Designing a nanobody against Jumonji domain containing 8

The target is Jumonji domain containing 8 from birds (Neognathae), and the sequence used here may be just one domain of the protein.

Target sequence: MEQLNGAVAFGIAGSGSGVPFHWHGPGYSEVIFGRKRWFLYPPDKTPHFHPNETTLAWLHHTYPALPLAERPLECTLRPGEVLYFPDRWWHATLNLDTSVFISTFLG

The binder is a 117-residue nanobody with three recognition loops, CDR1 to CDR3. Residues are numbered sequentially along each chain, not by an antibody scheme.

Starting nanobody: QVQLVESGGGLVQAGDSLRLSCAASGRTSSIKFMGWFRQAPGKERERVASILISEDKIDYADSVKGRFTISRDNAKRTLYLQMNTLKPEDTAVYYCAALDSSKRLYWGQGTQVTVSS

Here is the predicted structure of the unmutated complex.
Amino acid sequence: MEQLNGAVAFGIAGSGSGVPFHWHGPGYSEVIFGRKRWFLYPPDKTPHFHPNETTLAWLHHTYPALPLAERPLECTLRPGEVLYFPDRWWHATLNLDTSVFISTFLG
Amino acid sequence: QVQLVESGGGLVQAGDSLRLSCAASGRTSSIKFMGWFRQAPGKERERVASILISEDKIDYADSVKGRFTISRDNAKRTLYLQMNTLKPEDTAVYYCAALDSSKRLYWGQGTQVTVSS
């Protein structure tokens, strides 16, 4: 097992922006200002998305047509709330407001 | 780069007021967000109050709403936290933080606030 390195990243991003579906090692993400909507899939349920599509475009074009079995887990983080993303879980984000956030990567 | 220096902490009694200051120096024109955080012994750091400068929006933690007021003096490059009706639960080291347009986060060294009953 490789040694974990608790890397911390900070960000600020405008309303309507976000990160398309991807995966990496586990971590935490906290919203300090604004609201951020998260979409998650477990490692064995690859999301249907186009690689160059923004999360906003995916939400408008793909999400409404998803069968129930293909719908992601979802939550919206508000200031002071923290999301744990487990190892290799797919996730995408959409900022509902200009948001300030801290992410801590565990491995 | 940006340097942040907090001041104004001290020992006060429950019910008292205290005003914290955070003097920012360096390339302060690139700052997009500033806020106050606090950390009590044995607890994780928590957000207290913040300003999203680019949109002139302010946010407060529920525990301090109505008691604390965040403000900024742009000419003096100073962030303030007016803390009224202090409680023993407010005892902590208070930190000023700033985030610039390059997504770099800066912290001050902190100032101790101790509220005795």

The target's site consists of strand residues Phe10 to Ile12, Glu30 to Phe33, Gly80, Val100 and Ile102, with Pro79 and Thr98 in loops. All structures and binding outcomes here are computed, not measured. Each variant is compared with its parent, the best design up to that point.

Is p.Ser50Ile/p.Leu52Ile good or bad for binding? Both positions are in CDR2, and neither has known contacts because the starting nanobody has no reliable pose on the target.

Bad, by prediction, so the starting design stays. The variant also lacks a reliable pose, leaving no contacts to explain the decline.

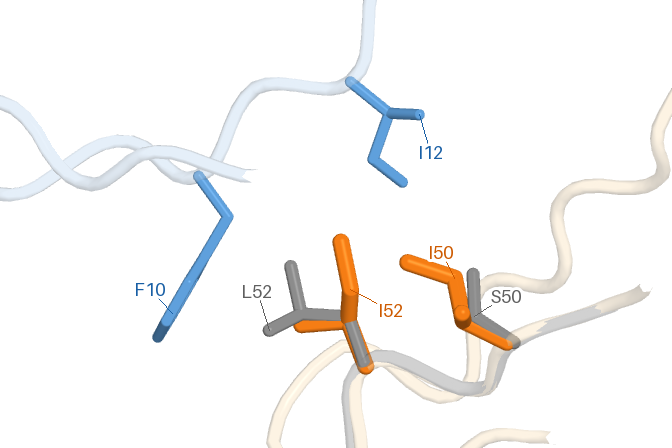
Binder p.Ser50Ile/p.Leu52Ile by target Phe10 and Ile12, with the old binder overlaid on the new pose; old side chains are gray, new ones orange and target residues blue. Throughout, dashed lines are the polar contacts of just the one model drawn; the text follows the consensus of the predictions, so the two can differ.

Would p.Ser102Asp/p.Leu105Met bind better or worse than the parent? These CDR3 residues likewise have no established partners.

Far better, the prediction says, and this becomes the parent. The nanobody now takes a defined position, with Met105 against target Phe10, while Asp102 makes no lasting contact. Flexible, nonpolar methionine plausibly fits an aromatic ring well, but Asp102 could help by shaping the loop, so the credit cannot be divided.

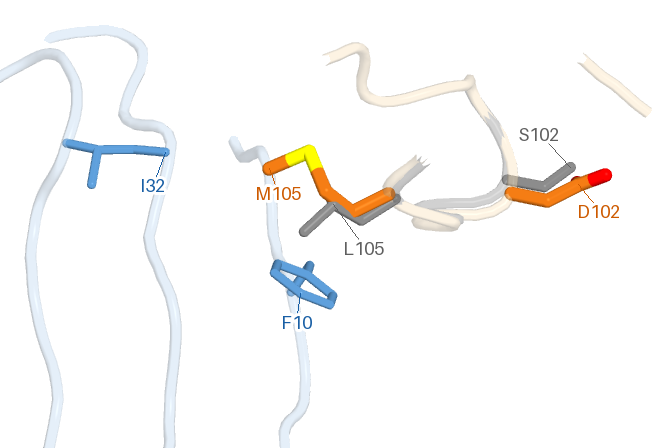
Binder p.Ser102Asp/p.Leu105Met with target Phe10 and Ile32.

What would you expect from p.Phe33Ser/p.Lys103Ser? The binder's Phe33, in CDR1, rests on target Ile32, Phe33 and Val100. Lys103, in CDR3, grazes target Phe10, Gly11 and Ile12.

Expect much weaker binding. No dependable pose remains. Removing a large ring from a hydrophobic patch is the likelier cause, although the two mutations are not separated.

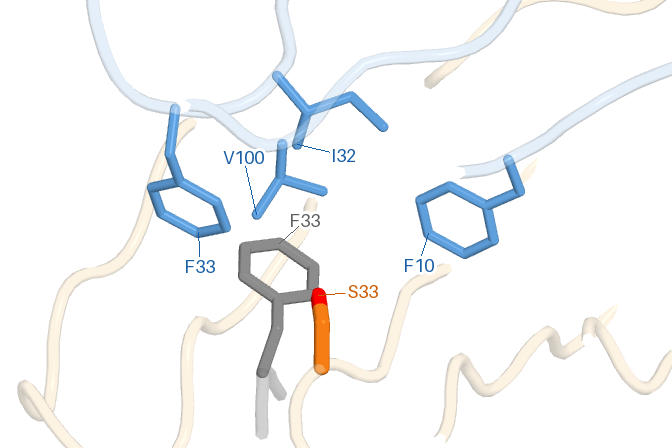
Binder p.Phe33Ser with target Phe10, Ile32, Phe33 and Val100.

Does p.Ile58Thr help or hurt? Ile58, in CDR2, only brushes target Phe33.

It is predicted to help, and Thr58 is carried forward. The new residue touches that ring just as lightly, so the contacts do not explain the gain. Threonine keeps isoleucine's branched shape and adds polarity, which may suit a partly exposed position.

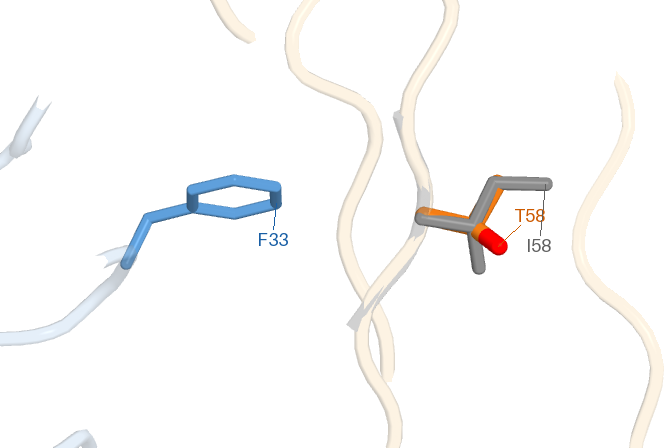
Binder p.Ile58Thr with target Phe33.

Would p.Asp59Tyr bind better or worse than the parent? Asp59, in CDR2, lies against target Phe33 and Pro79.

Far worse in the model, which can no longer place the nanobody with confidence. Tyrosine can pack well with aromatic rings and proline, but this spot may need aspartate's compact shape or its charge.

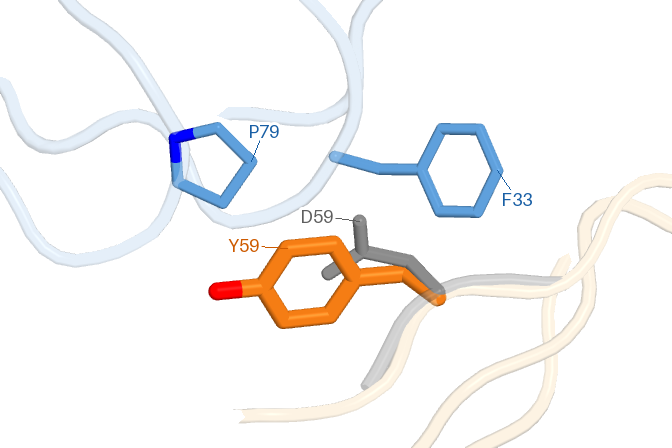
Binder p.Asp59Tyr, overlaid on the parent's pose, with target Phe33 and Pro79.

What should happen with p.Thr58Ala/p.Asp59Glu? In CDR2, Thr58 skims target Phe33, and Asp59 meets both that ring and Pro79.

Expect binding to fall sharply, with the pose becoming uncertain. Glutamate keeps the negative charge but extends it by one carbon, so charge alone may not be enough. Losing Thr58 could also contribute.

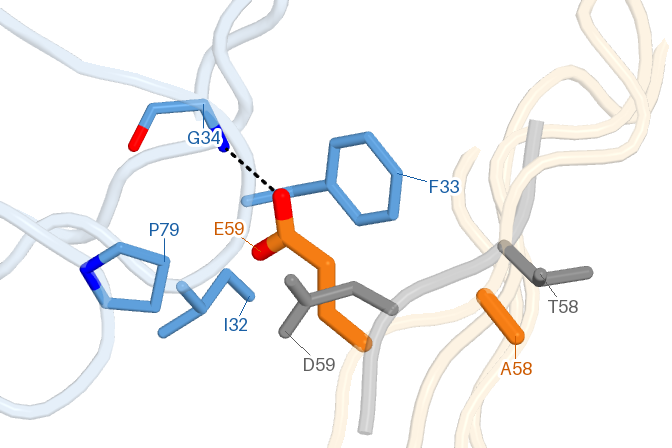
Binder p.Thr58Ala/p.Asp59Glu with target Ile32, Phe33, Gly34 and Pro79.

Is p.Asp59Ser/p.Leu99Lys good or bad for binding? Asp59 sits on target Phe33 and Pro79, while Leu99 of CDR3 leans on target Ile12.

Very bad, according to the prediction, and no clear pose emerges. Serine removes the carboxylate, and lysine brings a charge to a hydrocarbon contact. Either could account for the loss.

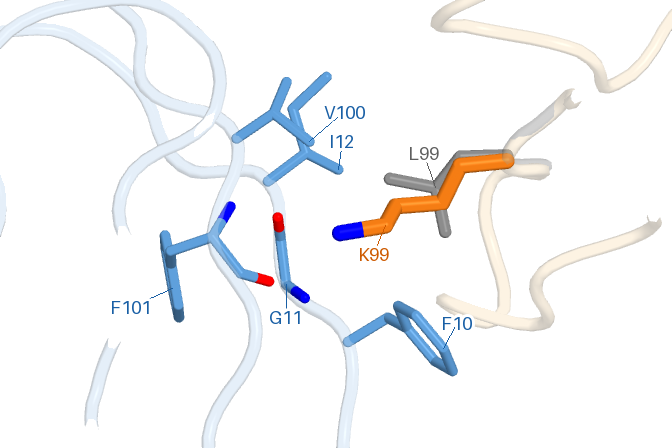
Binder p.Leu99Lys, overlaid on the parent's pose, with target Phe10, Gly11, Ile12, Val100 and Phe101.

Would p.Asp59Leu do better or worse than the parent? The aspartate's partners, target Phe33 and Pro79, are both nonpolar.

Far worse, as modelled, with no settled pose. Leucine resembles aspartate in outline but lacks its polar end. Together with the other replacements, this suggests that position 59 needs both a short reach and a carboxylate, though its contacts do not show why.

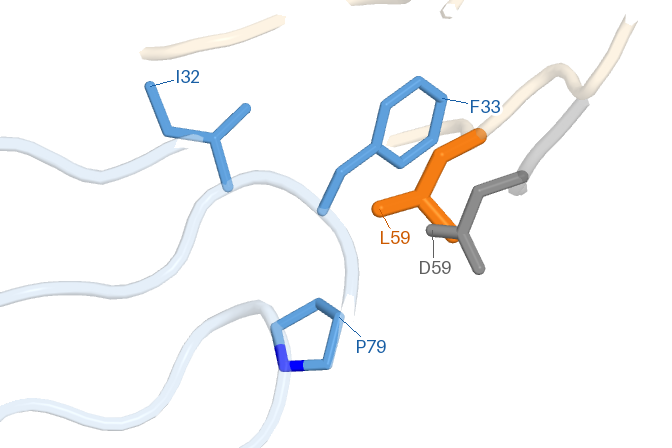
Binder p.Asp59Leu with target Ile32, Phe33 and Pro79.

What would you expect from p.Ser50Asn? Ser50, in CDR2, makes glancing contact with target Ile32 and Phe33.

Expect far weaker binding. The nanobody loses its defined placement. Asparagine probably pushes a polar amide against two hydrophobic side chains that cannot satisfy its hydrogen bonds, a cost that little serine largely escapes.

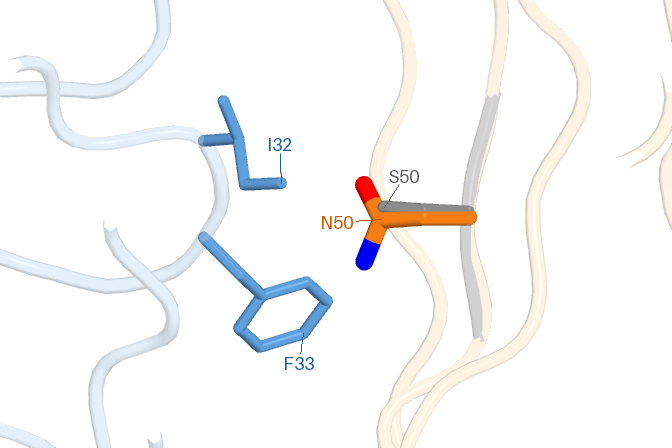
Binder p.Ser50Asn, overlaid on the parent's pose, with target Ile32 and Phe33.

Is p.Glu55Thr good or bad for binding? Glu55, in CDR2, forms a hydrogen bond with target Thr98.

The prediction is very bad. Thr55 keeps no consistent contact with the target. Threonine can form hydrogen bonds, but it is probably too short to bridge the gap that glutamate spans.

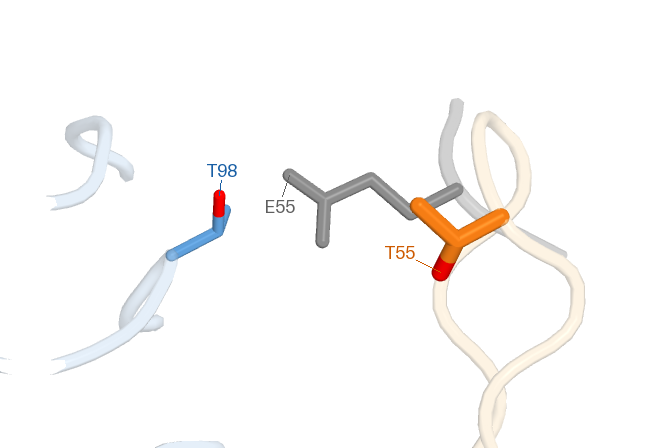
Binder p.Glu55Thr with target Thr98.

Would p.Leu52Ser bind more or less tightly than the parent? Leu52, in CDR2, nestles against target Phe33 and Thr98.

Much less tightly, by prediction, and the pose becomes unreliable. Small, polar serine presumably leaves uncovered the surface that leucine buries.

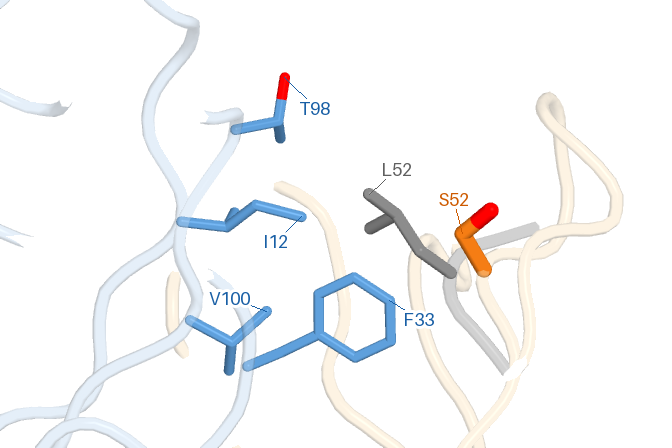
Binder p.Leu52Ser, overlaid on the parent's pose, with target Ile12, Phe33, Thr98 and Val100.

What is likely with p.Ile51Val/p.Lys103Asp? Ile51 of CDR2 just reaches target Phe33, and Lys103 of CDR3 lightly touches target Phe10, Gly11 and Ile12.

Expect weaker binding, so the parent stays. Val51 keeps the faint contact, while Asp103 packs against target Gly11 and hydrogen-bonds to the backbone of Ile12. In the binder's framework, Phe37 now meets target Ile32 and Trp107 meets target Phe10. These gains do not explain the decline. The smaller valine might support CDR2 less well, or aspartate might strain CDR3.

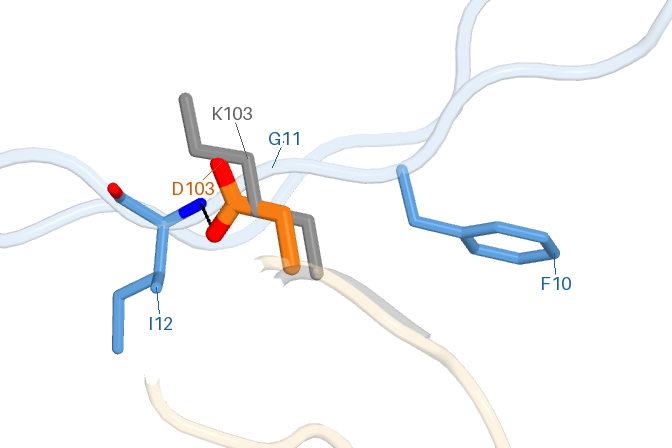
Binder p.Lys103Asp with target Phe10, Gly11 and Ile12.

Does p.Leu52Phe/p.Lys57Arg help or hurt? Both residues are in CDR2 and press on target Phe33, and Leu52 also touches Thr98.

It hurts greatly in the model, leaving no trustworthy pose. Each mutation keeps the chemical class but adds bulk, so crowding around the target's ring is plausible. Neither can be blamed alone.

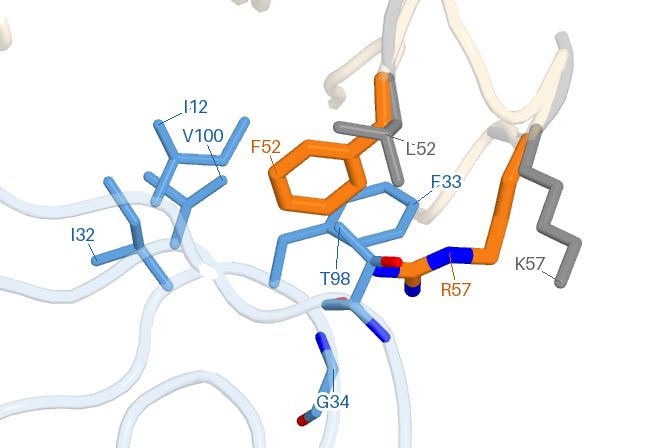
Binder p.Leu52Phe/p.Lys57Arg, overlaid on the parent's pose, with target Ile12, Ile32, Phe33, Gly34, Thr98 and Val100.

Would p.Lys32Val/p.Glu55Ile bind better or worse than the parent? Lys32, in CDR1, grazes target Ile12, and Glu55 holds the hydrogen bond to target Thr98.

Far worse is the prediction, with the placement unresolved. Isoleucine's side chain cannot make that bond. Since p.Glu55Thr is costly by itself, losing the glutamate may be explanation enough, and the effect of Val32 stays unknown.

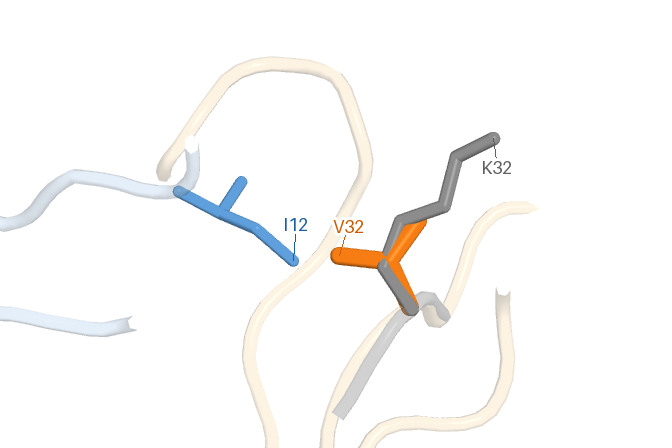
Binder p.Lys32Val, overlaid on the parent's pose, with target Ile12.

What would you expect from p.Ser50Asn/p.Asp59Leu together? Ser50 brushes target Ile32 and Phe33, and Asp59 lies on target Phe33 and Pro79.

Expect a large drop in binding, again without a firm pose. Each mutation is damaging alone, and moving polarity from position 59 to position 50 apparently repairs neither.

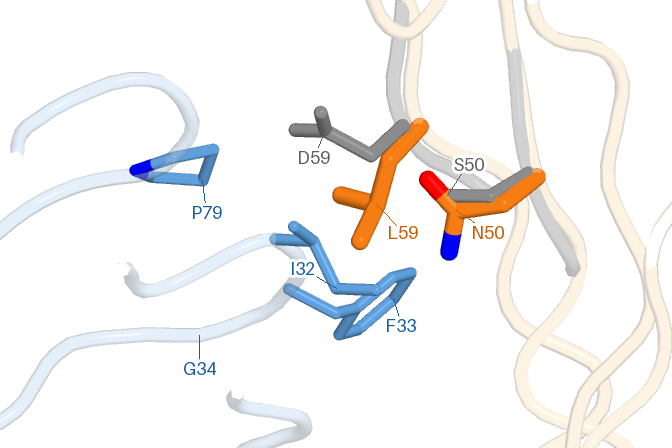
Binder p.Ser50Asn/p.Asp59Leu, overlaid on the parent's pose, with target Ile32, Phe33, Gly34 and Pro79.

Is p.Phe33Ser/p.Lys57Tyr good or bad for binding? The binder's Phe33 covers target Ile32, Phe33 and Val100, while Lys57 lies along the target's Phe33.

Very bad, as computed, and no convincing pose is found. A new ring in CDR2 does not appear to make up for the one removed from CDR1. Both variants carrying Ser33 fare poorly, which points to that mutation without isolating it.

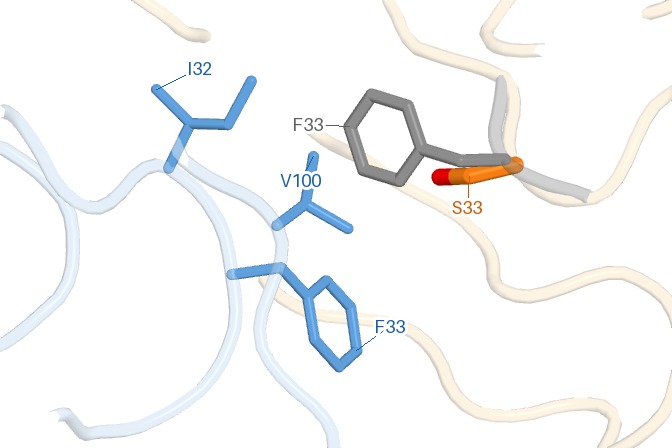
Binder p.Phe33Ser, overlaid on the parent's pose, with target Ile32, Phe33 and Val100.

Would p.Phe33Trp/p.Leu99Phe do better or worse than the parent? The binder's Phe33 contacts target Ile32, Phe33 and Val100, and Leu99 contacts target Ile12.

Far worse, the model indicates, with no secure pose. Both replacements are hydrophobic but larger, and one or both may overfill a place that is already well packed.

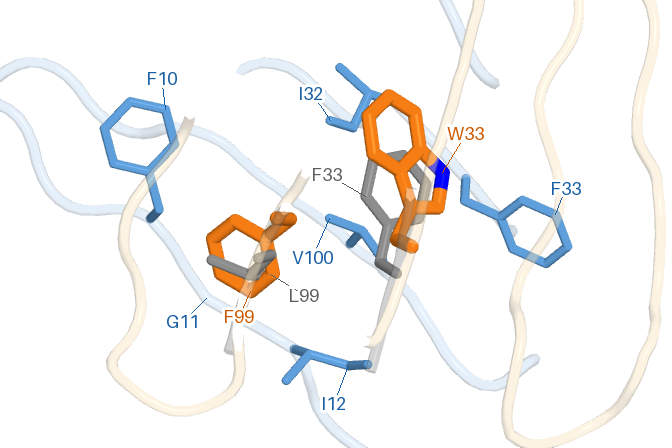
Binder p.Phe33Trp/p.Leu99Phe with target Phe10, Gly11, Ile12, Ile32, Phe33 and Val100.

What would you expect from p.Ser50Phe/p.Lys103Glu? Ser50 has only light contact with target Ile32 and Phe33, as does Lys103 with target Phe10, Gly11 and Ile12.

Expect stronger binding, and both mutations are kept. Phe50 packs against target Ile32 and Phe33, while Glu103 rests on Gly11 and hydrogen-bonds to the backbone of Ile12. Three framework residues join in: Phe37 meets target Ile32, Arg47 hydrogen-bonds to that residue's backbone, and Trp107 meets target Phe10.

The new ring plausibly fills hydrophobic space that serine leaves open, and a carboxylate can accept a backbone hydrogen bond as lysine cannot. Still, the Asp103 variant gains several of the same contacts and is predicted to bind less well than its parent, so neither mutation can take the credit alone.

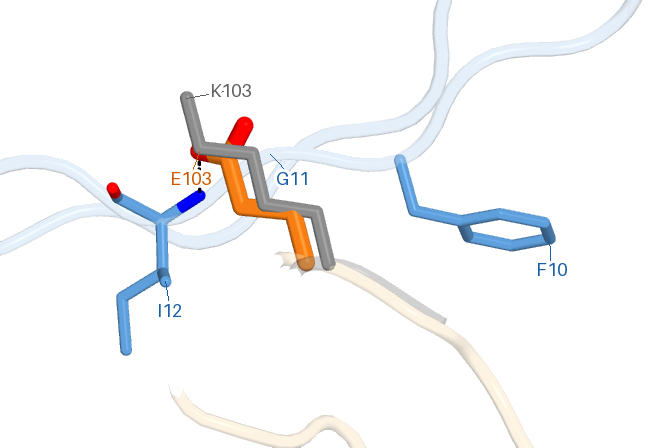
Binder p.Lys103Glu with target Phe10, Gly11 and Ile12.

The best design overall is therefore p.Ser50Phe/p.Ile58Thr/p.Ser102Asp/p.Lys103Glu/p.Leu105Met. It has a confidently modelled interface and is predicted to bind far better than the starting nanobody.

Final nanobody: QVQLVESGGGLVQAGDSLRLSCAASGRTSSIKFMGWFRQAPGKERERVAFILISEDKTDYADSVKGRFTISRDNAKRTLYLQMNTLKPEDTAVYYCAALDSDERMYWGQGTQVTVSS

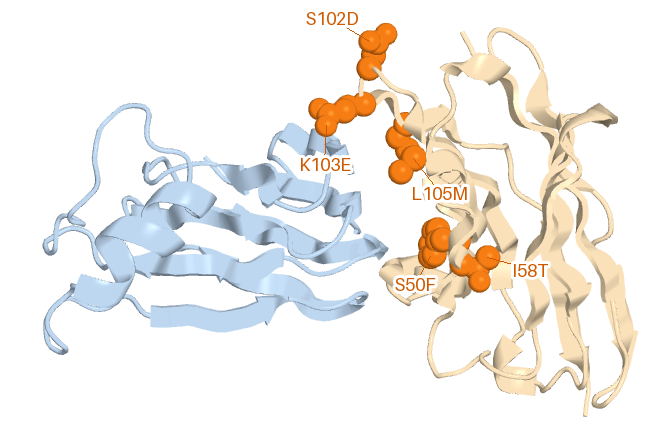
The whole final complex, with the target pale blue, the binder pale orange and side chains that differ from the start as orange spheres.

What does this target want from a binder? The predictions favor well-fitted cover for two hydrophobic patches. Around target Ile32, Phe33 and Val100, that means phenylalanines at binder positions 33, 37 and 50, flanked by Leu52 and the long chain of Lys57. Along target Phe10 to Ile12, it means nonpolar side chains: Leu99, Met105 and Trp107.

They also favor polar groups with the right reach: binder Glu55 to target Thr98, Glu103 to the backbone of target Ile12, and Arg47 to the backbone of target Ile32. The binder's Asp59, beside target Phe33, is best left alone, and threonine is preferred to isoleucine at 58. Asp102 accompanies the largest gain without a steady contact of its own.

On the binder, the clearest things to avoid are asparagine at 50, serine at 52, threonine at 55, and tyrosine or leucine at 59. With less certainty, since the evidence comes from paired mutations, the predictions also discourage shrinking Phe33, putting a charge at 99, and adding bulk at 33, 52, 57 or 99.